# Reshaping a minibinder's interface with ClpS

The binder covered a surface made of loop and helix residues on the ATP-dependent Clp protease adapter protein ClpS from Pseudomonadota. On one side, an aspartate-rich loop led into a methionine at the start of a helix. On the other, a longer helix presented mixed polar and hydrophobic side chains, ending in a histidine, a tyrosine and a lysine.

Target sequence: MSDKKAPKTVNKSDTIEKVETKLRPPSMYNVLLHNDDYTPMDFVIDVLQQFFRLDNQKATEVMLNVHYKEVGICGTFSAEIAETKVMQVMNYARQNEHPLRCSMEKES

Starting minibinder, 76 residues: QKKKRELKLKIFISKDMYVEFYLQDGKYFHEDYDSKGRLLKKPRRFGIKNESEMYIFAEYVQEYLRKELRKARRKQ

In silico complex, binder last:
Amino acid sequence: MSDKKAPKTVNKSDTIEKVETKLRPPSMYNVLLHNDDYTPMDFVIDVLQQFFRLDNQKATEVMLNVHYKEVGICGTFSAEIAETKVMQVMNYARQNEHPLRCSMEKES
Amino acid sequence: QKKKRELKLKIFISKDMYVEFYLQDGKYFHEDYDSKGRLLKKPRRFGIKNESEMYIFAEYVQEYLRKELRKARRKQ
């Protein structure tokens, strides 16, 4: 209900205040890849390019984060999309007989 | 038993750290070492098929590790 009076002057519009509709943003989730001793580095880069659409330079950077820091963030998504990405990556890794582990966690 | 690994490339990250790239049984690996020759990280296979790709990857590793060392020095 915005029963505010009309704009004030010619030079300045005292706009009727609009209802502020700040919807609560959905929770977002990081999709993570985890280091292991067996999955080849080029396979990790392939996963990042195929399922997260990273270019080669960015995918290599994320893969090096996985290798040196034990975990790399692949992207940030809504819960439903993150779940789908985790499942797709885990299935793909298993089909290729790699122990690569993918998980999700709530952003901040 | 066939396993002589062939050293293909050694890159220096700092006075205190270097990385070596090996070819063994048709596969490329790398190992990270401190200045005393102690292994800092287990070797990781990378599906590199030729020397050109190894050199490209080595540049990424060198830049990554040098950047991480610069960050570590700033934190002290």
């Amino acid at each position: 209900m915005s029963d505010k009076k009309a704009p004030k002057t010619v030079n300045k519009s005292d706009t009727i205040e609009k209802v502020e509709t700040k919807l609560r943003p959905p929770s977002m989730y990081n999709v993570l890849l985890h280091n292991d001793d067996y999955t080849p580095m080029d396979f990790v880069i392939d996963v990042l390019q195929q399922f997260f659409r990273l270019d080669n330079q960015k995918a290599t950077e994320v893969m090096l984060n996985v290798h040196y820091k034990e975990v790399g963030i692949c992207g940030t998504f809504s819960a439903e999309i993150a779940e789908t990405k985790v499942m797709q990556v885990m299935n793909y890794a298993r089909q290729n007989e790699h122990p690569l582990r993918c998980s999700m966690e709530k952003e901040s | 038993q066939k396993k002589k690994r062939e050293l293909k490339l050694k890159i220096f990250i700092s006075k205190d750290m270097y990385v070596e790239f090996y070819l063994q049984d048709g596969k490329y690996f790398h190992e990270d070492y401190d200045s005393k020759g102690r292994l800092l990280k287990k070797p990781r296979r990378f599906g590199i098929k030729n020397e050109s790709e190894m050199y490209i990857f080595a540049e990424y590793v060198q830049e990554y590790l040098r950047k991480e060392l610069r960050k570590a020095r700033r934190k002290q």

All structures and binding outcomes here were computational predictions, and none was measured. Each variant was compared with its parent, the best design up to that point.

## The binder's loop and neighbouring contacts

The first variant combined K41R and G47N in the binder's loop. Lys41 had rested on target His67, hydrogen-bonded to its backbone and formed a salt bridge with target Glu70, while Gly47 only grazed target Asp42. The variant ranked far worse and had no reliable binding mode. The loop may have needed lysine's shape or glycine's flexibility, but the pair could not be separated.

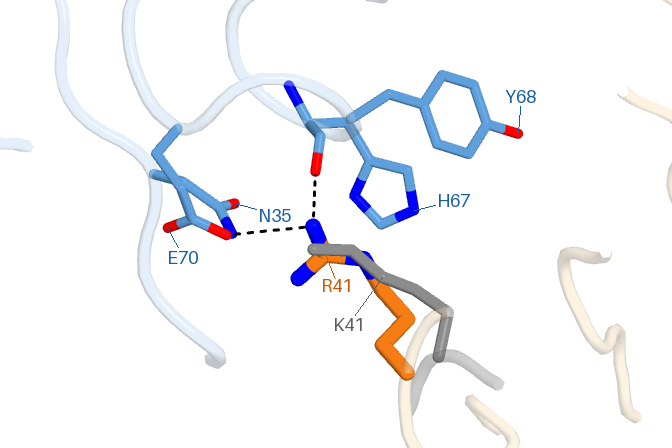
K41R is shown with target Asn35, His67, Tyr68 and Glu70, with the old side chain gray, the new one orange and target residues blue. Each close-up shows one of several predicted models, with close polar atoms joined by dashes; the description keeps to bonds found in a majority of the models.

Next came R44F and E68N. Loop residue Arg44 had hydrogen-bonded to target Asn35 and the backbones of Asp36 and Thr39, and Glu68, on the binder's helix, had paired with target Lys69. Predicted affinity was lower. Phe44 leaned on target His67 instead, and Asn68 hydrogen-bonded to Lys69. A phenyl ring cannot replace arginine's hydrogen-bond donors, and losing the salt bridge probably added to the cost.

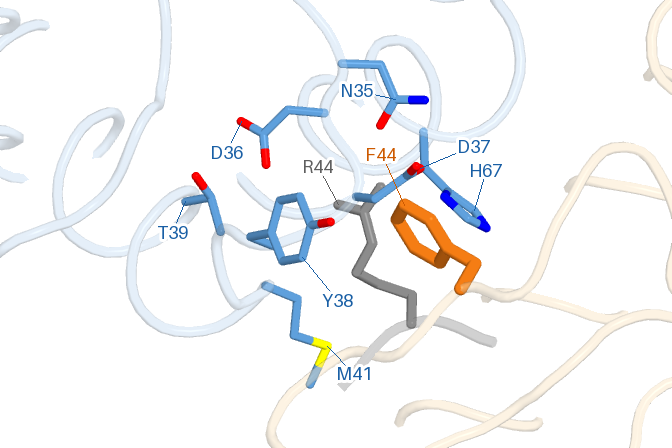
R44F is shown with target Asn35 through Thr39, Met41 and His67.

Y28F and D32Q both lay on the binder's third strand. Tyr28 had no consistent target contact, whereas Asp32 touched and hydrogen-bonded to target Tyr68. The result was a large predicted loss, with no dependable placement. Disturbing Asp32 was one plausible cause, though the Tyr28 hydroxyl might have supported the binder's fold.

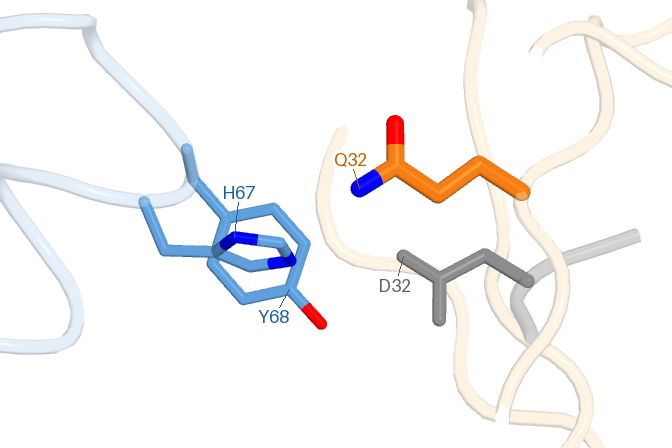
D32Q is shown near target His67 and Tyr68, with the variant overlaid on the parent's pose.

F46H and L65V changed a loop phenylalanine lying against target Met41 and a helix leucine lying against target Tyr68. This pair ranked much worse, and the complex could not be modelled with confidence. Histidine is more polar and valine shorter, so hydrophobic contact may have weakened at both sites.

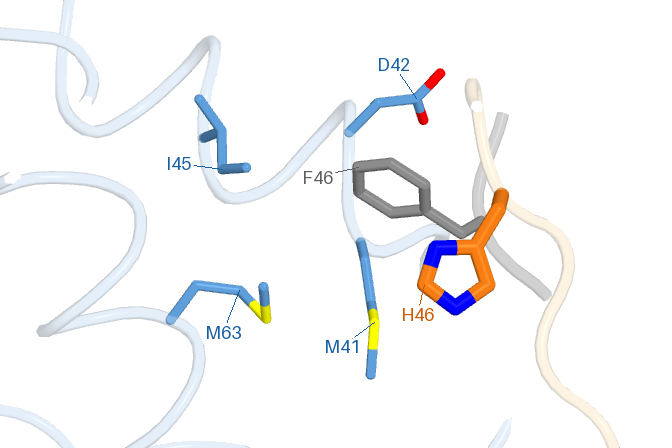
F46H is shown with target Met41, Asp42, Ile45 and Met63.

K42E was paired with Y64I. Binder Lys42 had formed a salt bridge with target Asp37, while Tyr64 on the binder's helix spanned target Leu64, Asn65 and Tyr68 and hydrogen-bonded to Asn65. Predicted affinity fell sharply, and no convincing pose emerged. Glutamate could have been repelled by the acidic target loop, and isoleucine lacked tyrosine's reach and hydroxyl.

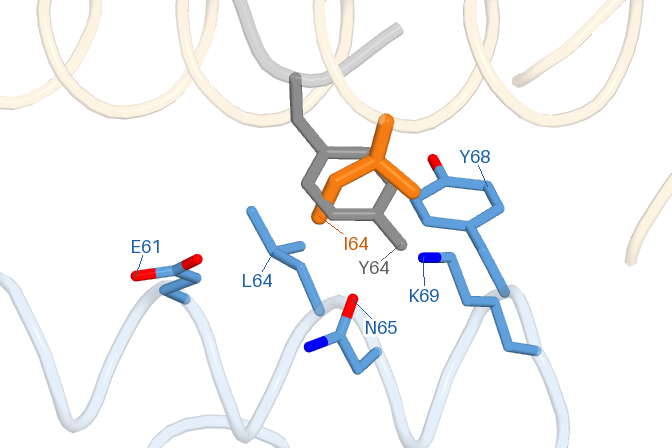
Y64I is shown with target Glu61, Leu64, Asn65, Tyr68 and Lys69.

## Around target Tyr68 and Met41

D32E and L65I altered two residues that touched target Tyr68, the aspartate also through a hydrogen bond. They brought a predicted loss. Glu32 kept its contacts and added a hydrogen bond to target His67, but Ile65 made no steady contact. Binder Lys42 also lost target Asp37, and binder Arg44 came off target Met41. The added bond apparently did not make up for these.

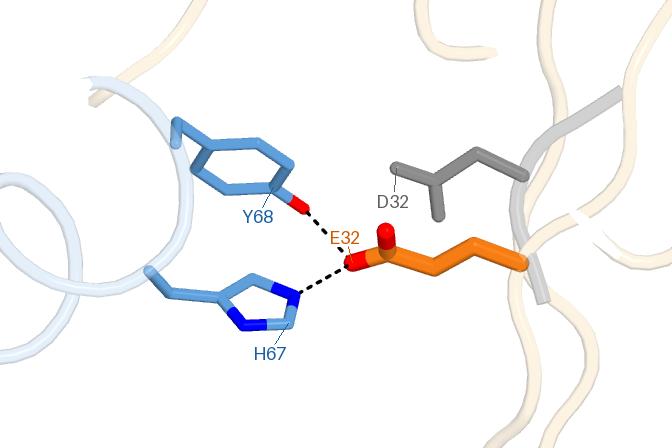
D32E is shown beside target His67 and Tyr68.

Another variant joined R45D to L65I. Loop residue Arg45 had shared a backbone-to-backbone hydrogen bond with target Met41, and Leu65 had touched target Tyr68. It ranked worse. Asp45 kept the backbone bond, but Ile65 only brushed Tyr68. Binder Phe46 picked up target Met63 and His67, while binder His30 and Phe57 left Met41. Looser packing or an added negative charge near an acidic surface could have been responsible.

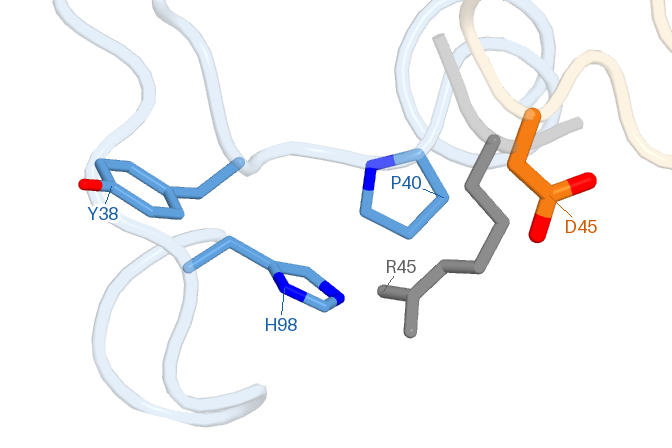
R45D is shown with target Tyr38, Pro40 and His98.

H30Y and D32E changed the third strand, where His30 had touched target Met41 and Asp32 had engaged target Tyr68. Predicted affinity went down. Both positions kept their contacts, and Tyr30 added a hydrogen bond to Tyr68. Binder Arg45 gained target Pro40, while binder Phe57 lost target Leu64. These contacts did not clearly explain the loss.

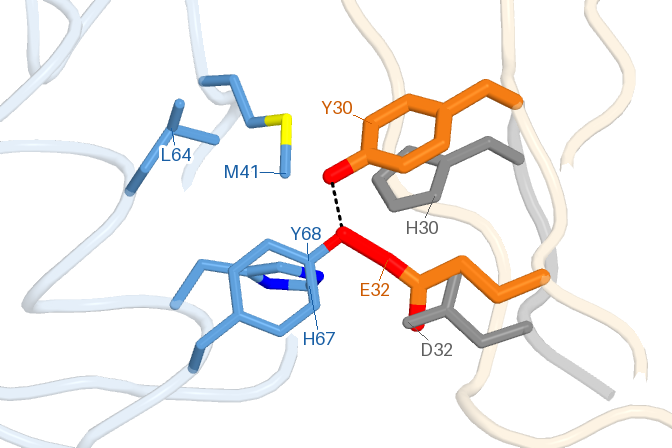
H30Y and D32E are shown with target Met41, Leu64, His67 and Tyr68.

G47D and L65V replaced the glycine skimming target Asp42 and the leucine against target Tyr68. The predicted loss was large, and the binder's placement became uncertain. Repulsion between the aspartates was plausible, but both variants containing Val65 had fared this way, so the shorter side chain was also suspect.

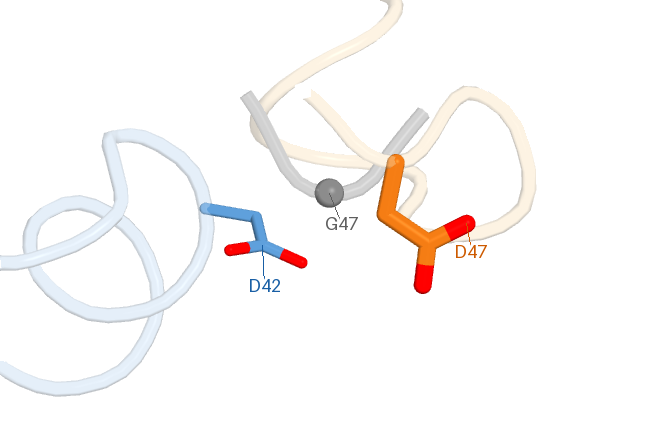
G47D is shown near target Asp42, with the variant overlaid on the parent's pose.

K41S came with F46W. Lys41 had engaged target His67 and Glu70, and Phe46 had rested on target Met41. The variant ranked below the parent. Ser41 scarcely reached His67 and made no salt bridge, while Trp46 still touched Met41. The missing lysine contacts offered the simplest explanation, although tryptophan's bulk may have mattered too.

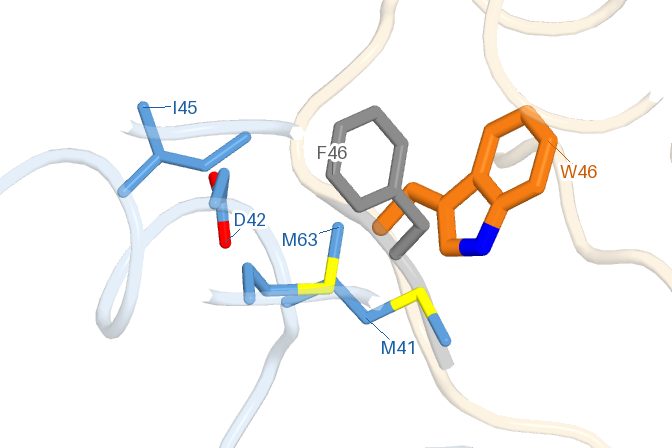
F46W is shown with target Met41, Asp42, Ile45 and Met63.

F46K and L65F replaced the phenylalanine on target Met41 and the leucine on target Tyr68. Predicted affinity was lower. Both new residues kept those partners, but binder Lys42 lost its salt bridge to target Asp37, and binder Arg44 lost its hydrogen bonds to target Asn35 and Thr39. A charge beside the hydrophobic methionine may have unsettled the loop.

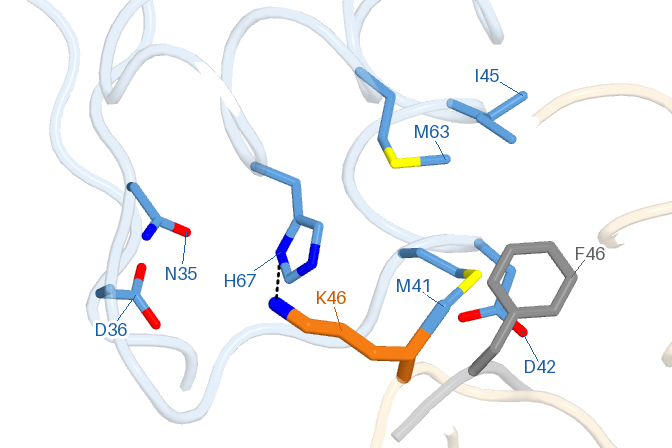
F46K is shown with target residues including Asn35, Asp36, Met41 and His67.

F46L and L65F changed the same partners of target Met41 and Tyr68. This variant ranked better and became the parent, carrying both mutations forward. Leu46 lay against Met41 and Phe65 against Tyr68. Binder Met17 now reached Tyr68 too, binder Asp32 hydrogen-bonded to target His67, and binder Arg45 met target Pro40. Contacts from binder Lys42, Arg44 and Phe57 to target Asp37, Thr39 and Leu64, respectively, were lost (a salt bridge, a hydrogen bond and packing).

Only position 46 differed from the preceding variant, so leucine was favored over lysine, probably because it suited methionine's nonpolar side chain. How the gain over the start divided between F46L and L65F remained unknown.

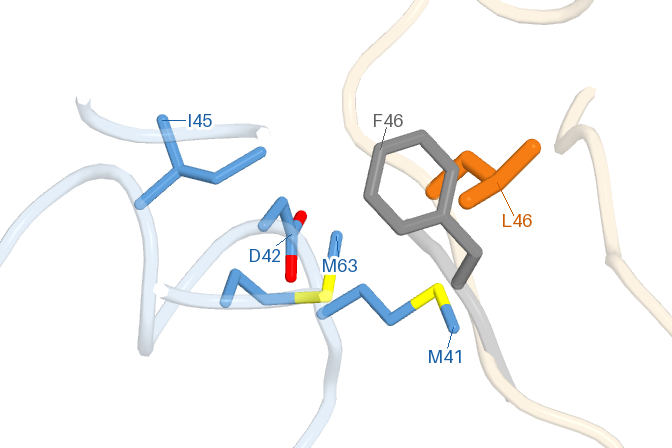
F46L is shown with target Met41, Asp42, Ile45 and Met63.

## The face of the target's longer helix

H30F was combined with Y60I. In this parent, His30 touched target Met41 and hydrogen-bonded to target Tyr68, while Tyr60 on the binder's helix lay against target Gln57 and Thr60. The outcome was a predicted gain, and both mutations passed into the next parent. Phe30 packed against both Met41 and Tyr68, and Ile60 kept tyrosine's partners. A nonpolar ring may have joined the two hydrophobic patches, or isoleucine may have fitted more compactly; neither was tested alone.

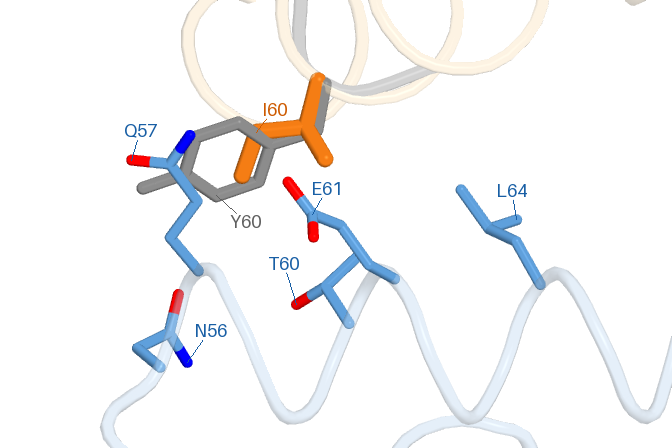
Y60I is shown with target Asn56, Gln57, Thr60, Glu61 and Leu64.

F57Y and F65L changed the binder's helix, where Phe57 had touched target Thr60 and Met63, and Phe65 target Tyr68. Predicted affinity was essentially unchanged, and the parent was retained. Tyr57 shifted to target Met41 and Ile45, and Leu65 stayed on Tyr68. Binder Met17 lost Tyr68, and binder Phe30 traded Met41 and Tyr68 for target His67. Binder Lys42 and Arg44 recovered their polar links to target Asp37 and Thr39, so gains and losses may have cancelled.

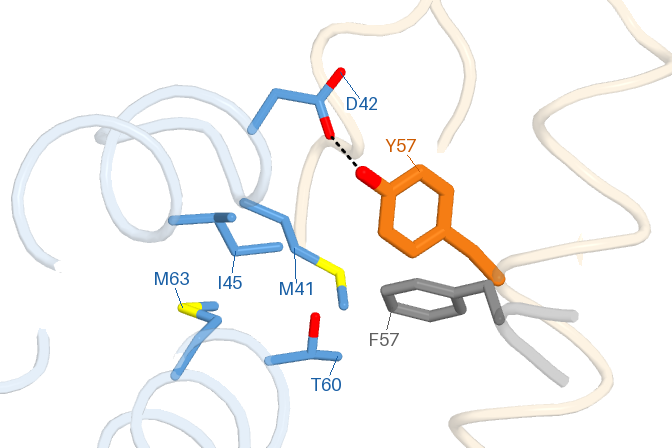
F57Y is shown with target Met41, Asp42, Ile45, Thr60 and Met63.

## Target Pro40 to Asp42 and the adjoining helix contacts

R45P and V61I came next. Arg45 now lay on target Pro40, bonded to the target Met41 backbone and formed a salt bridge with target Asp42, while helix residue Val61 touched target Leu64. The variant ranked worse. Pro45 retained the packing and backbone bond, and Ile61 still met Leu64. The missing salt bridge was a likely cause, perhaps alongside proline's rigidity.

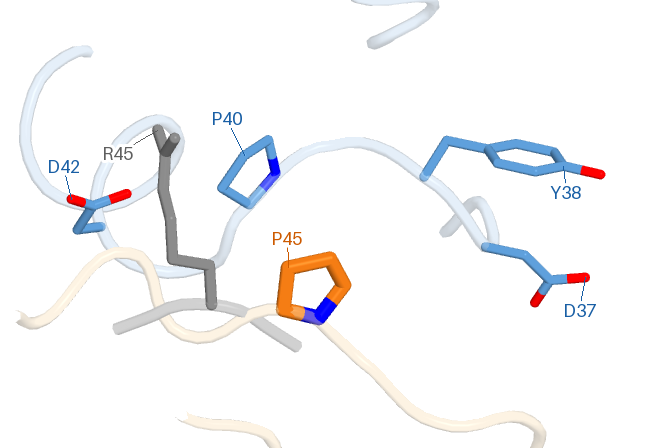
R45P is shown with target Asp37, Tyr38, Pro40 and Asp42.

R45E and F65Y replaced the arginine spanning target Pro40 to Asp42 and the ring on target Tyr68. A predicted loss followed. Glu45 kept everything except the salt bridge, and Tyr65 stayed on Tyr68. Binder Lys42 and Arg44 regained their polar links to target Asp37 and Thr39, and binder Leu46 made a backbone bond to Asp42, although Arg44 left target His67. Reversing the charge beside Asp42 probably outweighed the additions.

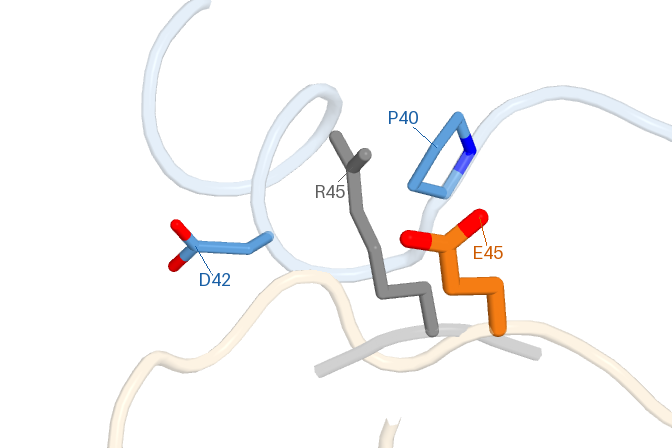
R45E is shown with target Pro40 and Asp42.

D32E was then paired with I60V. Asp32 had hydrogen-bonded to target His67 and Tyr68, and Ile60 had touched target Gln57 and Thr60. Predicted affinity was much lower. Glu32 kept its bonds and added packing against His67, but Val60 no longer reached Gln57, and binder Lys42 lost a hydrogen bond to target Tyr38. Valine may have been too short, though every variant containing Glu32 also ranked worse.

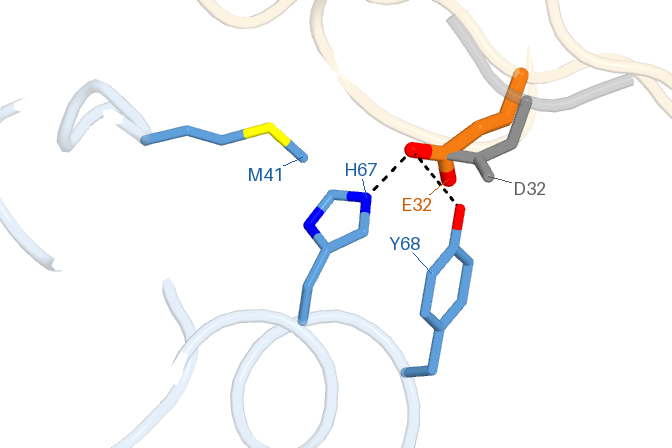
D32E is shown with target Met41, His67 and Tyr68.

R45I and L46F altered adjacent loop residues, the first covering target Pro40 to Asp42 and the second touching target Met41. They ranked far below the parent. Ile45 only grazed arginine's partners, while Phe46 kept Met41. Binder Arg44 and Gly47 gained hydrogen bonds to target Thr39 and Asp42, but Arg44 lost target His67 and binder Lys42 lost target Tyr38. A branched, uncharged residue at 45 may have loosened the loop's fit, with any cost of Phe46 unresolved.

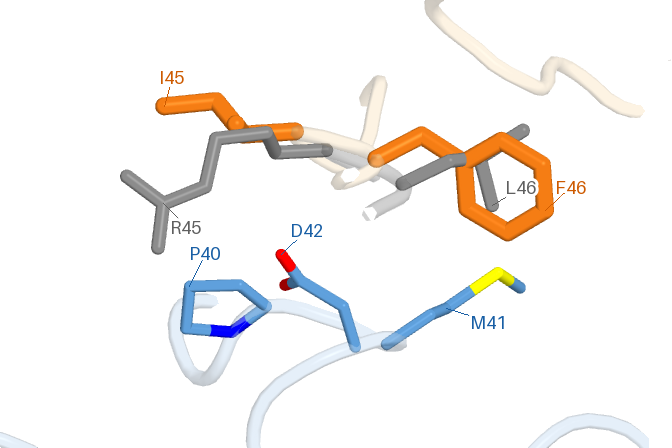
R45I and L46F are shown with target Pro40, Met41 and Asp42.

F57Y and I60V changed the helix residues that had met target Thr60 and Met63, and target Gln57 and Thr60, respectively. The predicted loss was large. Tyr57 touched only target Ile45 and Val60 only Thr60, although binder Arg44 gained a salt bridge to target Asp37. F57Y had earlier been tolerated alongside F65L, whereas both Val60 variants lost Gln57 and fell sharply, making valine the likelier cause.

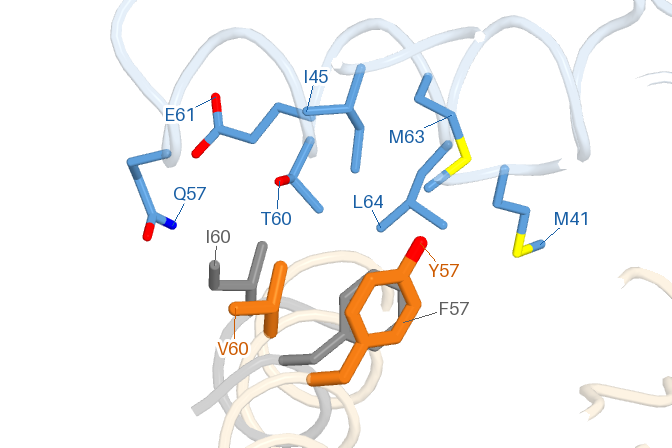
I60V and F57Y are shown with target residues including Ile45, Gln57, Thr60 and Met63.

## The whole interface

The best design carried H30F, F46L, Y60I and L65F. It ranked far better than the start, and its interface was predicted with confidence.

Final sequence: QKKKRELKLKIFISKDMYVEFYLQDGKYFFEDYDSKGRLLKKPRRLGIKNESEMYIFAEIVQEYFRKELRKARRKQ

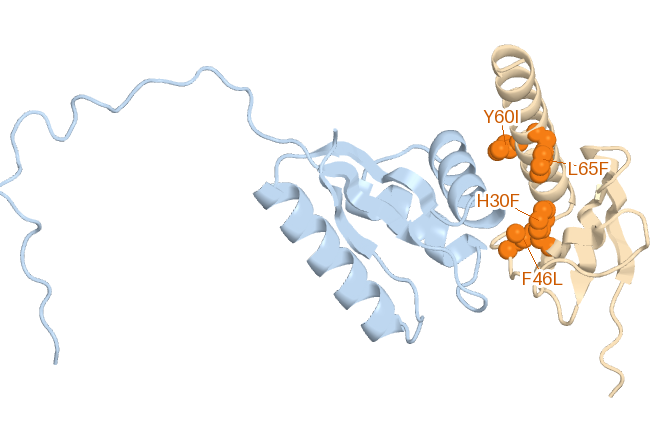
The final complex is shown with the target pale blue, the binder pale orange and side chains that differ from the start as orange spheres.

The predictions favored hydrophobic cover over target Met41 and Tyr68, supplied by leucine at binder position 46, phenylalanine at 30, and phenylalanine or possibly leucine at 65. Against the target's longer helix, they favored isoleucine at binder position 60, long enough to reach target Gln57, with binder Phe57, Val61 and Tyr64 retained.

Around that core, the favored binder kept a short acid at 32 for target His67 and Tyr68, and glutamate at 68 for target Lys69. Its loop stayed basic, with Lys41 facing target Glu70, Lys42 and Arg44 engaging the target's aspartate-rich loop, and Arg45 pairing with target Asp42.

The predictions disfavored variants with acids in that binder loop, replacements for Arg44 or Arg45, longer side chains at 32, polar or very bulky ones at 46, valine at 60, or valine or isoleucine at 65. Because the mutations came in pairs, most of these preferences were inferences about individual positions.